# Varying an antibody Fv against a putative regulatory protein

Target, a putative regulatory protein: MAINDNINKILRDRDLKAWKLAKEIGVDSGNLYAILRGENKNPTIDTLIKIADYLDITLDELVGR

Starting Fv (heavy chain H: and light chain L:, each numbered sequentially; target residues take no prefix): VH: QVQLQESGPGLVKPSQTLSLTCSFSGFSDPTSGMDVGWIRQPSGKGLEWLAHIYWDGDTNYNPSLKSRLTISKDTSKNQVSLKITSVTAADTAVYFCAHLDSQTLTFAYWGQGTLVTVSS VL: DIQMTQSTSSLSASVGDRVTITCRASQSINNMLNWYQQKPGKAVKLLIYYASLLQSGVPSRFSGSGSGTDYTLTISSLQQEDFATYFCQQGSSGTFTFGQGTKLEIK

Structure prediction before any mutation:
Amino acid sequence: MAINDNINKILRDRDLKAWKLAKEIGVDSGNLYAILRGENKNPTIDTLIKIADYLDITLDELVGR
Amino acid sequence: QVQLQESGPGLVKPSQTLSLTCSFSGFSDPTSGMDVGWIRQPSGKGLEWLAHIYWDGDTNYNPSLKSRLTISKDTSKNQVSLKITSVTAADTAVYFCAHLDSQTLTFAYWGQGTLVTVSS
Amino acid sequence: DIQMTQSTSSLSASVGDRVTITCRASQSINNMLNWYQQKPGKAVKLLIYYASLLQSGVPSRFSGSGSGTDYTLTISSLQQEDFATYFCQQGSSGTFTFGQGTKLEIK
Repeated sequence: MAINDNINKILRDRDLKAWKLAKEIGVDSGNLYAILRGENKNPTIDTLIKIADYLDITLDELVGR
Repeated sequence: QVQLQESGPGLVKPSQTLSLTCSFSGFSDPTSGMDVGWIRQPSGKGLEWLAHIYWDGDTNYNPSLKSRLTISKDTSKNQVSLKITSVTAADTAVYFCAHLDSQTLTFAYWGQGTLVTVSS
Repeated sequence: DIQMTQSTSSLSASVGDRVTITCRASQSINNMLNWYQQKPGKAVKLLIYYASLLQSGVPSRFSGSGSGTDYTLTISSLQQEDFATYFCQQGSSGTFTFGQGTKLEIK
């Protein structure tokens, strides 16, 4: 499963808004939304860590392995 | 059918607080339909986003105006309010409320707008 | 803040014309660019989101394109009801900024 598909699934499953995720982890909405749309296929490791920490999941869970 | 309508005082004196109310209806899911923002337009000029509030009470403000703005909601009345303190003539504008679609970050449905004039 | 510039404030055209309206951001906005239509006495209408996606109920003669800092709205065959003011808006920075608008007038 691609990174964006997995993140979007987690957001749907938790009823968590993408905008709120961006605000709470301190990432510009444009950067996060580019990841979620599949336009940025190589997010920085720093961004992935921020997302995983906020969601309280492992990086393996985040990237779908 | 989603509908939003602004109400406001029409005329406000300088240095006073401007209070606006947005009444809305027609959202099928109150948890997804209650995100509302305020945008203003001085006569013959462009649009300026002021603030918005989410269903869960989270807020965002235009940073250039943040110290003068307060947005709040009353979910029992389907109303969102905006206050602007210490108004000047630069605050004279048509004020719109609009539904913010948080999945797309768009203002998908707008009210007709209400004119507020700041004049002594 | 990200500044949004619409370099043309007014544009004259005739029914049937192909019209393009441009919008430039002061920095890259990752296609978080929306287009709105405003007519006097009517509620503002969302046309295009994510730079190129058509809002439900908007005629297919409207299209959007661009990336990075440069974006365009195109009306492929102008209709009488399309005479209005058009605004671009960015949502990339956690705030919202509008361009100053382009008024499309009857020639």

Every structure and binding outcome here is predicted by computation, and none has been measured.

## Trial 1

Q: What does H:D58Q/L:S92A, in CDR-H2 and CDR-L3, do?

A: Predicted binding is greatly reduced. In the parent, meaning the best design so far, H:Asp58 forms a salt bridge with Lys20 despite lying near the like-charged Glu24. L:Ser92 hydrogen-bonds to Ser29 and Gly30, backbone to backbone. The variant cannot be placed reliably on the target, and either mutation could be responsible.

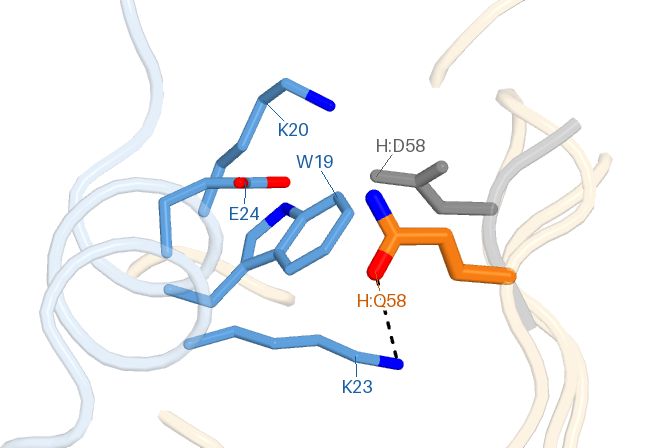
H:D58Q is shown with the old side chain gray, the new one orange, and target residues Trp19, Lys20, Lys23 and Glu24 blue. These views use one predicted model apiece and draw its polar contacts as dashes; the text goes by what most predictions agree on, which may be fewer bonds.

## Trial 2

Q: How does L:S92I fare alone?

A: It underperforms in silico. Isoleucine retains the backbone groups that bond to Ser29 and Gly30, but its branched side chain may crowd that close approach. No dependable complex is available to check this.

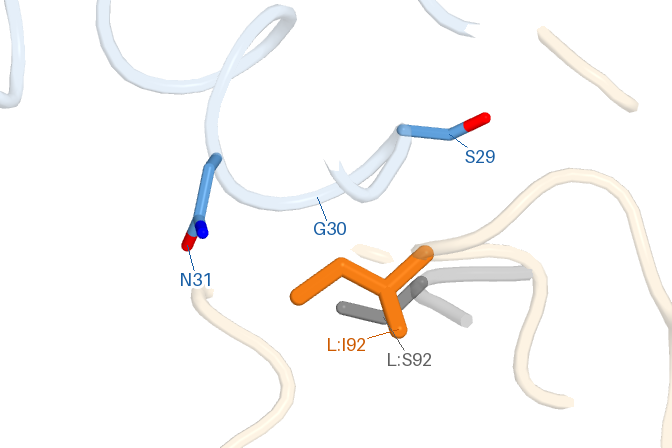
L:S92I is overlaid on the parent's pose beside Ser29, Gly30 and Asn31.

## Trial 3

Q: What about H:Q103I/L:Y50F, in CDR-H3 and CDR-L2?

A: The pair is expected to hurt. The parent's H:Gln103 only grazes Tyr33, while L:Tyr50 rests against Arg37. Both mutations remove polar groups that may suit this surface, though the variant's placement is uncertain.

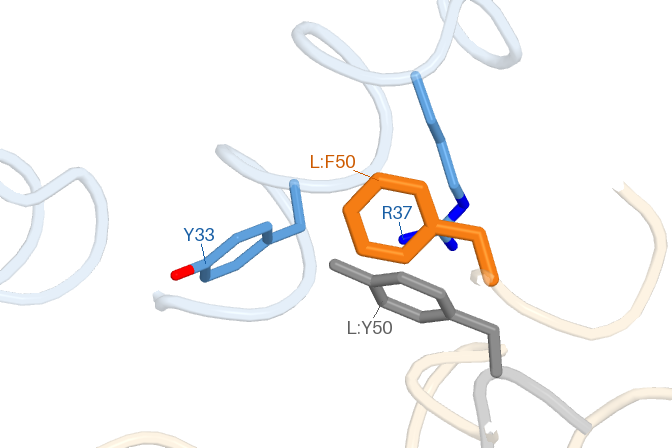
L:Y50F appears with Tyr33 and Arg37.

## Trial 4

Q: What happens with H:D58Y/L:G91S, in CDR-H2 and CDR-L3?

A: Predicted binding is essentially unchanged, and the parent stays. H:Tyr58 gives up the Lys20 salt bridge but lies against Trp19 and Lys23 and hydrogen-bonds to the latter, which may compensate. L:Ser91, like the glycine, only brushes Ser29.

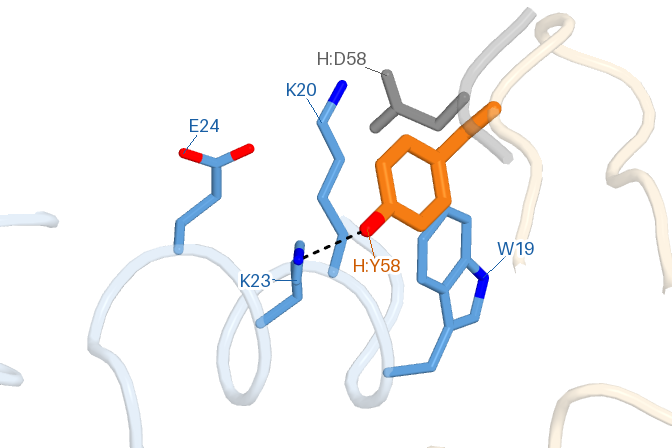
H:D58Y appears with Trp19, Lys20, Lys23 and Glu24.

## Trial 5

Q: How does H:N60S/H:S102K, in CDR-H2 and CDR-H3, compare?

A: The calculation disfavors it. In the parent, H:Asn60 hydrogen-bonds to Lys23, and H:Ser102 makes a backbone hydrogen bond with Tyr33. Serine may fall short of Lys23, and lysine adds positive charge near a lysine-rich surface. Without a trustworthy model, both explanations are tentative.

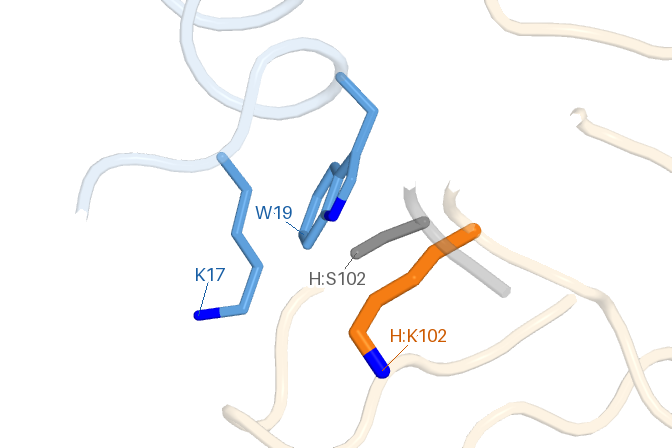
H:S102K is drawn with Lys17 and Trp19.

## Trial 6

Q: What follows from H:Y54W/H:Q103E, in the same two loops?

A: Predicted binding is improved, and this variant becomes the parent. H:Trp54 sits against Trp19 as the tyrosine did, perhaps offering more aromatic surface. H:Glu103 still grazes Tyr33 and now also Lys17, whose charge complements its own. Neither mutation can be credited separately.

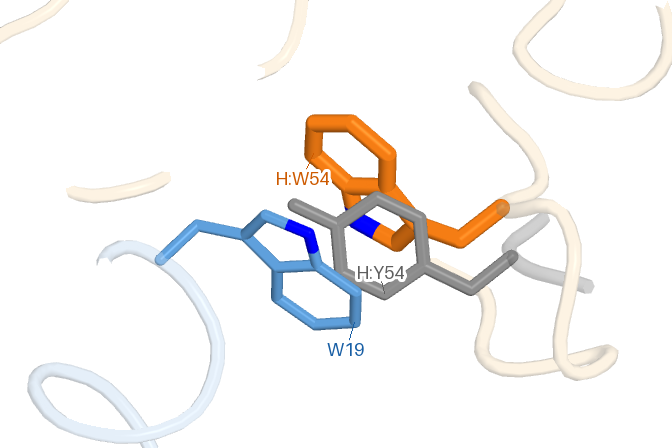
H:Y54W is shown beside Trp19.

## Trial 7

Q: Where does H:D58N/L:S92Y lead?

A: It is predicted to impair binding severely. In this parent, H:Asp58 contacts Trp19 and forms salt bridges with both Lys20 and Lys23, which neutral asparagine cannot do. A bulky L:Tyr92 might also disturb the backbone bonds to Ser29 and Gly30, but no reliable complex emerges.

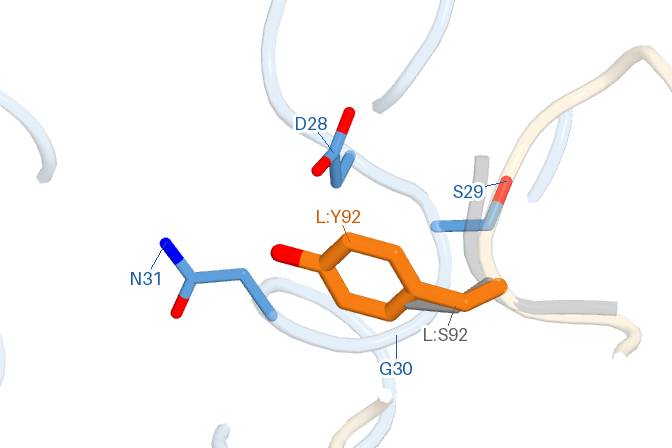
L:S92Y is overlaid on the parent's pose beside Asp28, Ser29, Gly30 and Asn31.

## Trial 8

Q: What does H:L105V do in CDR-H3?

A: Predicted binding is reduced. Valine still meets Tyr33, but contacts shift elsewhere. H:Asp58 loses its Trp19 contact and Lys20 salt bridge, L:Ser92 trades its Gly30 backbone bond for a hydrogen bond to Asp28, and H:Ser102 settles against Lys17. Leucine's extra reach may help seat the whole Fv.

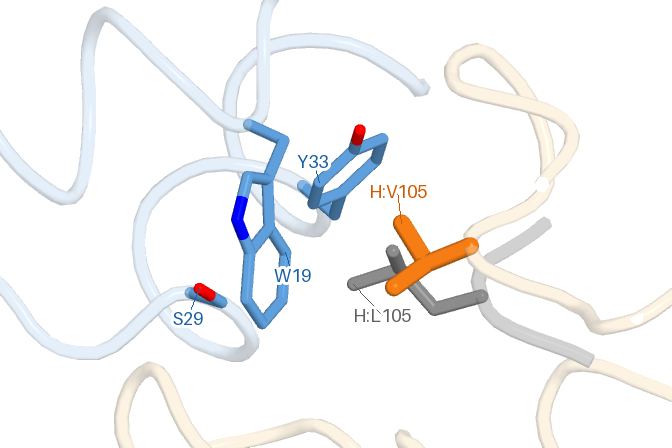
H:L105V appears with Trp19, Ser29 and Tyr33.

## Trial 9

Q: And H:D56S/L:Y50E, in CDR-H2 and CDR-L2?

A: This pair is strongly disfavored by the calculation. The parent's H:Asp56 touches Trp19 and pairs with Lys20, while L:Tyr50 lies against Arg37 and Glu39, hydrogen-bonding to the latter. Serine forfeits a salt bridge and glutamate could repel Glu39, although the variant's geometry is unresolved.

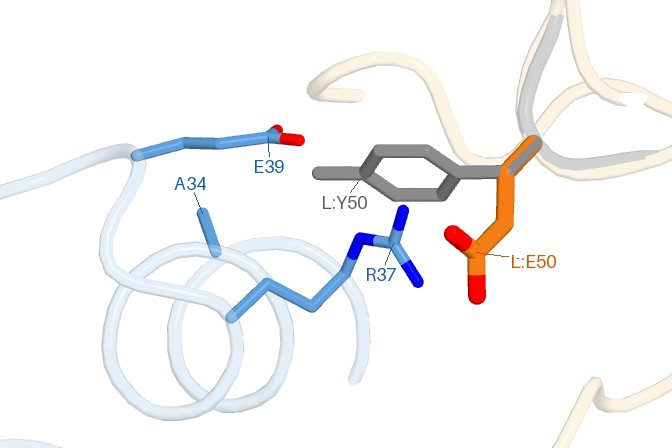
L:Y50E is overlaid on the parent's pose beside Ala34, Arg37 and Glu39.

## Trial 10

Q: What comes of H:W54F/H:L105R?

A: It underperforms badly in silico. Phenylalanine offers Trp19 a smaller ring, and arginine puts a charge where leucine made nonpolar contact with Tyr33. Either could weaken the packing, but the modelled complex is too uncertain to tell.

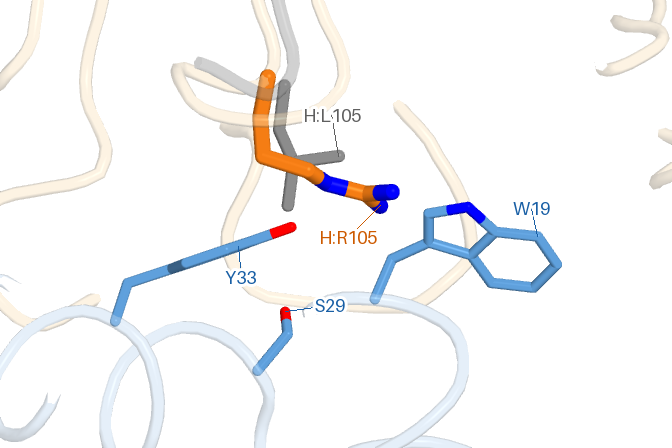
H:L105R is drawn with Trp19, Ser29 and Tyr33.

## Trial 11

Q: How does the single mutation L:G91K fare?

A: Predicted binding is sharply reduced. Glycine makes only glancing contact with Ser29, yet the lysine variant finds no convincing placement. There may be no room here for a long, charged side chain.

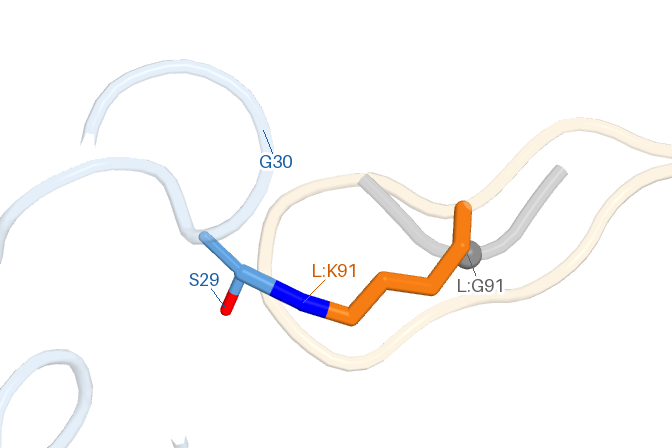
L:G91K appears with Ser29 and Gly30.

## Trial 12

Q: What about L:Y50W/L:G91S?

A: It outperforms the parent by a wide margin in silico, and both mutations are carried forward. L:Trp50 keeps the Arg37 contact, leaves Glu39 and reaches Tyr33, while L:Ser91 still only brushes Ser29. In CDR-L1, L:Asn30 gains a backbone hydrogen bond with Arg37. H:Asp58 also comes close to Glu24 again.

The broad indole plausibly suits both an arginine and an aromatic neighbor. L:G91S was part of the neutral pair in trial 4, which hints that tryptophan matters more, but neither mutation is tested alone.

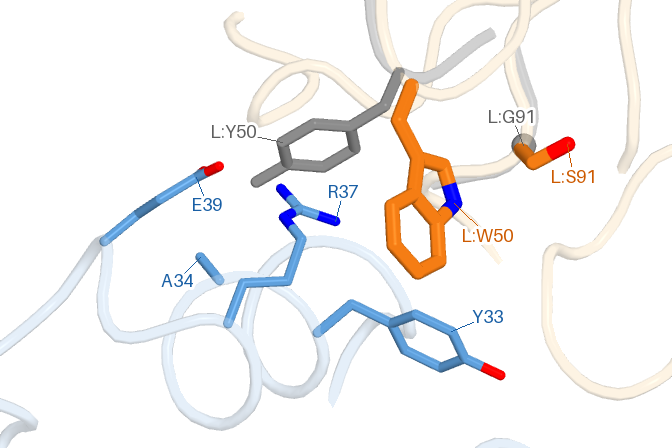
L:Y50W/L:G91S is shown with Tyr33, Ala34, Arg37 and Glu39.

## Trial 13

Q: What does H:S102K/L:S93D do across the two CDR3 loops?

A: It is expected to hurt greatly. H:Lys102 keeps the backbone bond with Tyr33 and now lies against Lys17, while the parent's salt bridge from H:Glu103 to Lys17 disappears. L:Asp93, like the serine, skims Asp28. In CDR-L1, L:Asn30 loses contact with Ala34 and L:Met32 gains one with Gly30. Each mutation brings like charges together, a plausible cause that also fits H:S102K in trial 5.

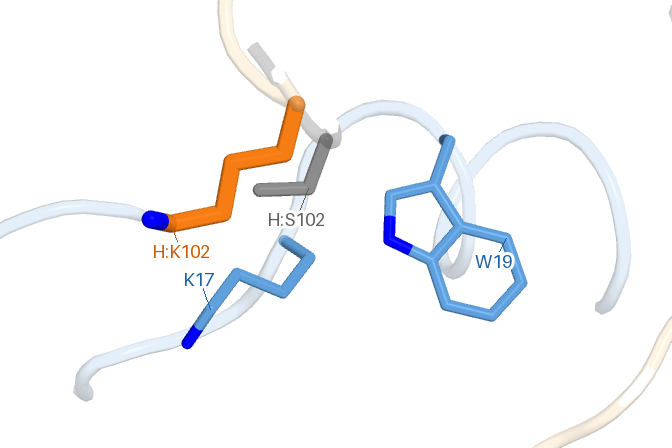
H:S102K appears beside Lys17 and Trp19.

## Trial 14

Q: How does H:D56F/H:D58E compare?

A: Predicted binding is much reduced. H:Glu58 preserves the aspartate's contacts, including both lysine salt bridges, whereas H:Phe56 loses the Lys20 bridge and finds no stable partner. That points toward H:D56F, without ruling out a cost from the longer glutamate.

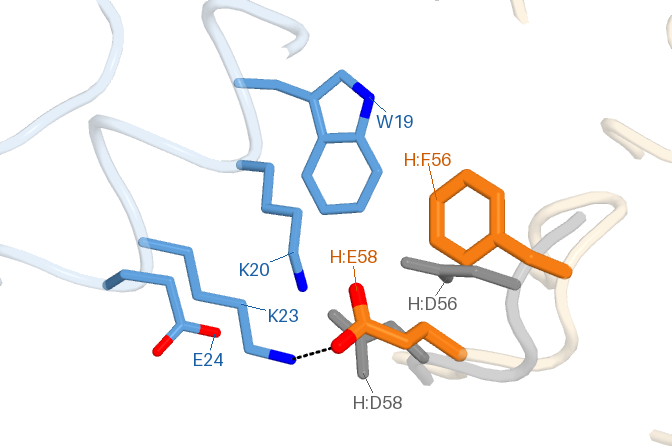
H:D56F/H:D58E is drawn with Trp19, Lys20, Lys23 and Glu24.

## Trial 15

Q: What happens with H:N60E alone?

A: It is predicted to improve binding and becomes the parent. H:Asn60 scarcely reaches Lys23 by this stage, but the longer, negatively charged glutamate forms a salt bridge with it, the likely source of the gain. H:Leu105 also picks up Trp19, and the backbone bond with Tyr33 passes from H:Ser102 to H:Glu103.

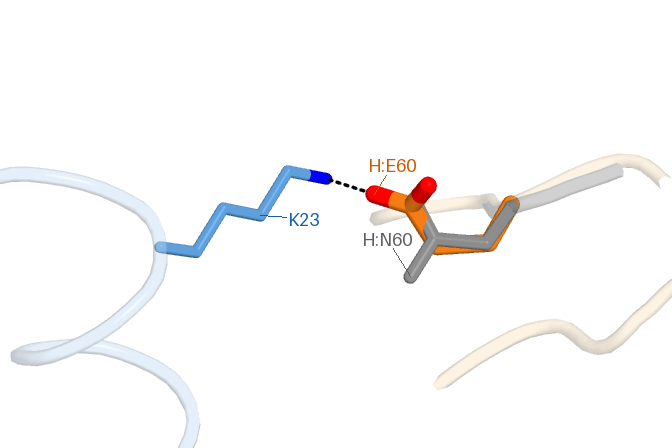
H:N60E is shown beside Lys23.

## Trial 16

Q: Where does H:D56M/H:E60Y lead?

A: The calculation strongly disfavors it. Both acids become uncharged, so their salt bridges to Lys20 and Lys23, respectively, cannot form. Lost charge pairing is a reasonable inference, though the variant yields no dependable structure.

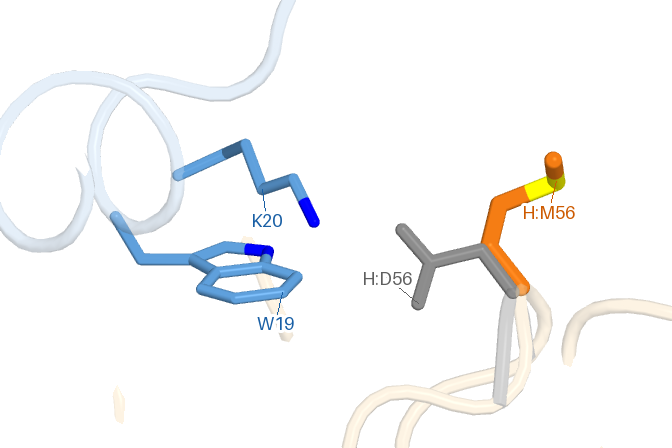
H:D56M is overlaid on the parent's pose beside Trp19 and Lys20.

## What the target wants

The best design comes from trial 15. It carries H:Y54W/H:N60E/H:Q103E/L:Y50W/L:G91S, has a confidently modelled interface, and far outperforms the start in silico.

Final Fv: VH: QVQLQESGPGLVKPSQTLSLTCSFSGFSDPTSGMDVGWIRQPSGKGLEWLAHIWWDGDTEYNPSLKSRLTISKDTSKNQVSLKITSVTAADTAVYFCAHLDSETLTFAYWGQGTLVTVSS VL: DIQMTQSTSSLSASVGDRVTITCRASQSINNMLNWYQQKPGKAVKLLIYWASLLQSGVPSRFSGSGSGTDYTLTISSLQQEDFATYFCQQSSSGTFTFGQGTKLEIK

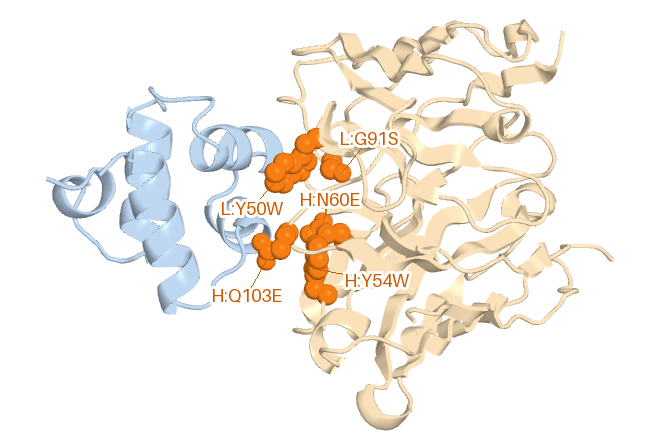
The final complex has the target pale blue and the binder pale orange, with side chains that differ from the start as orange spheres.

The predictions favor acids facing the target's lysines: H:Asp56, H:Asp58 and H:Glu60 around helical Lys20 and Lys23, and H:Glu103 at Lys17. Tyrosine can stand in for H:Asp58 in one pairing, so that charge may be replaceable by packing.

They also favor broad rings and a full-length leucine, with H:Trp54 on Trp19, L:Trp50 on Tyr33 and Arg37, and H:Leu105 touching both Trp19 and Tyr33. Small residues suit L:91 and L:92, beside Ser29 and Gly30. L:Asn30 and L:Met32 add hydrogen bonds and packing along that helix, though alternatives are untested.

The calculations argue against stripping acids from CDR-H2 without replacing their contacts, shortening H:Leu105, or putting bulky residues at L:91 and L:92. They also suggest avoiding like charges near Lys17, Asp28 and Glu39, though that evidence comes only from paired mutations.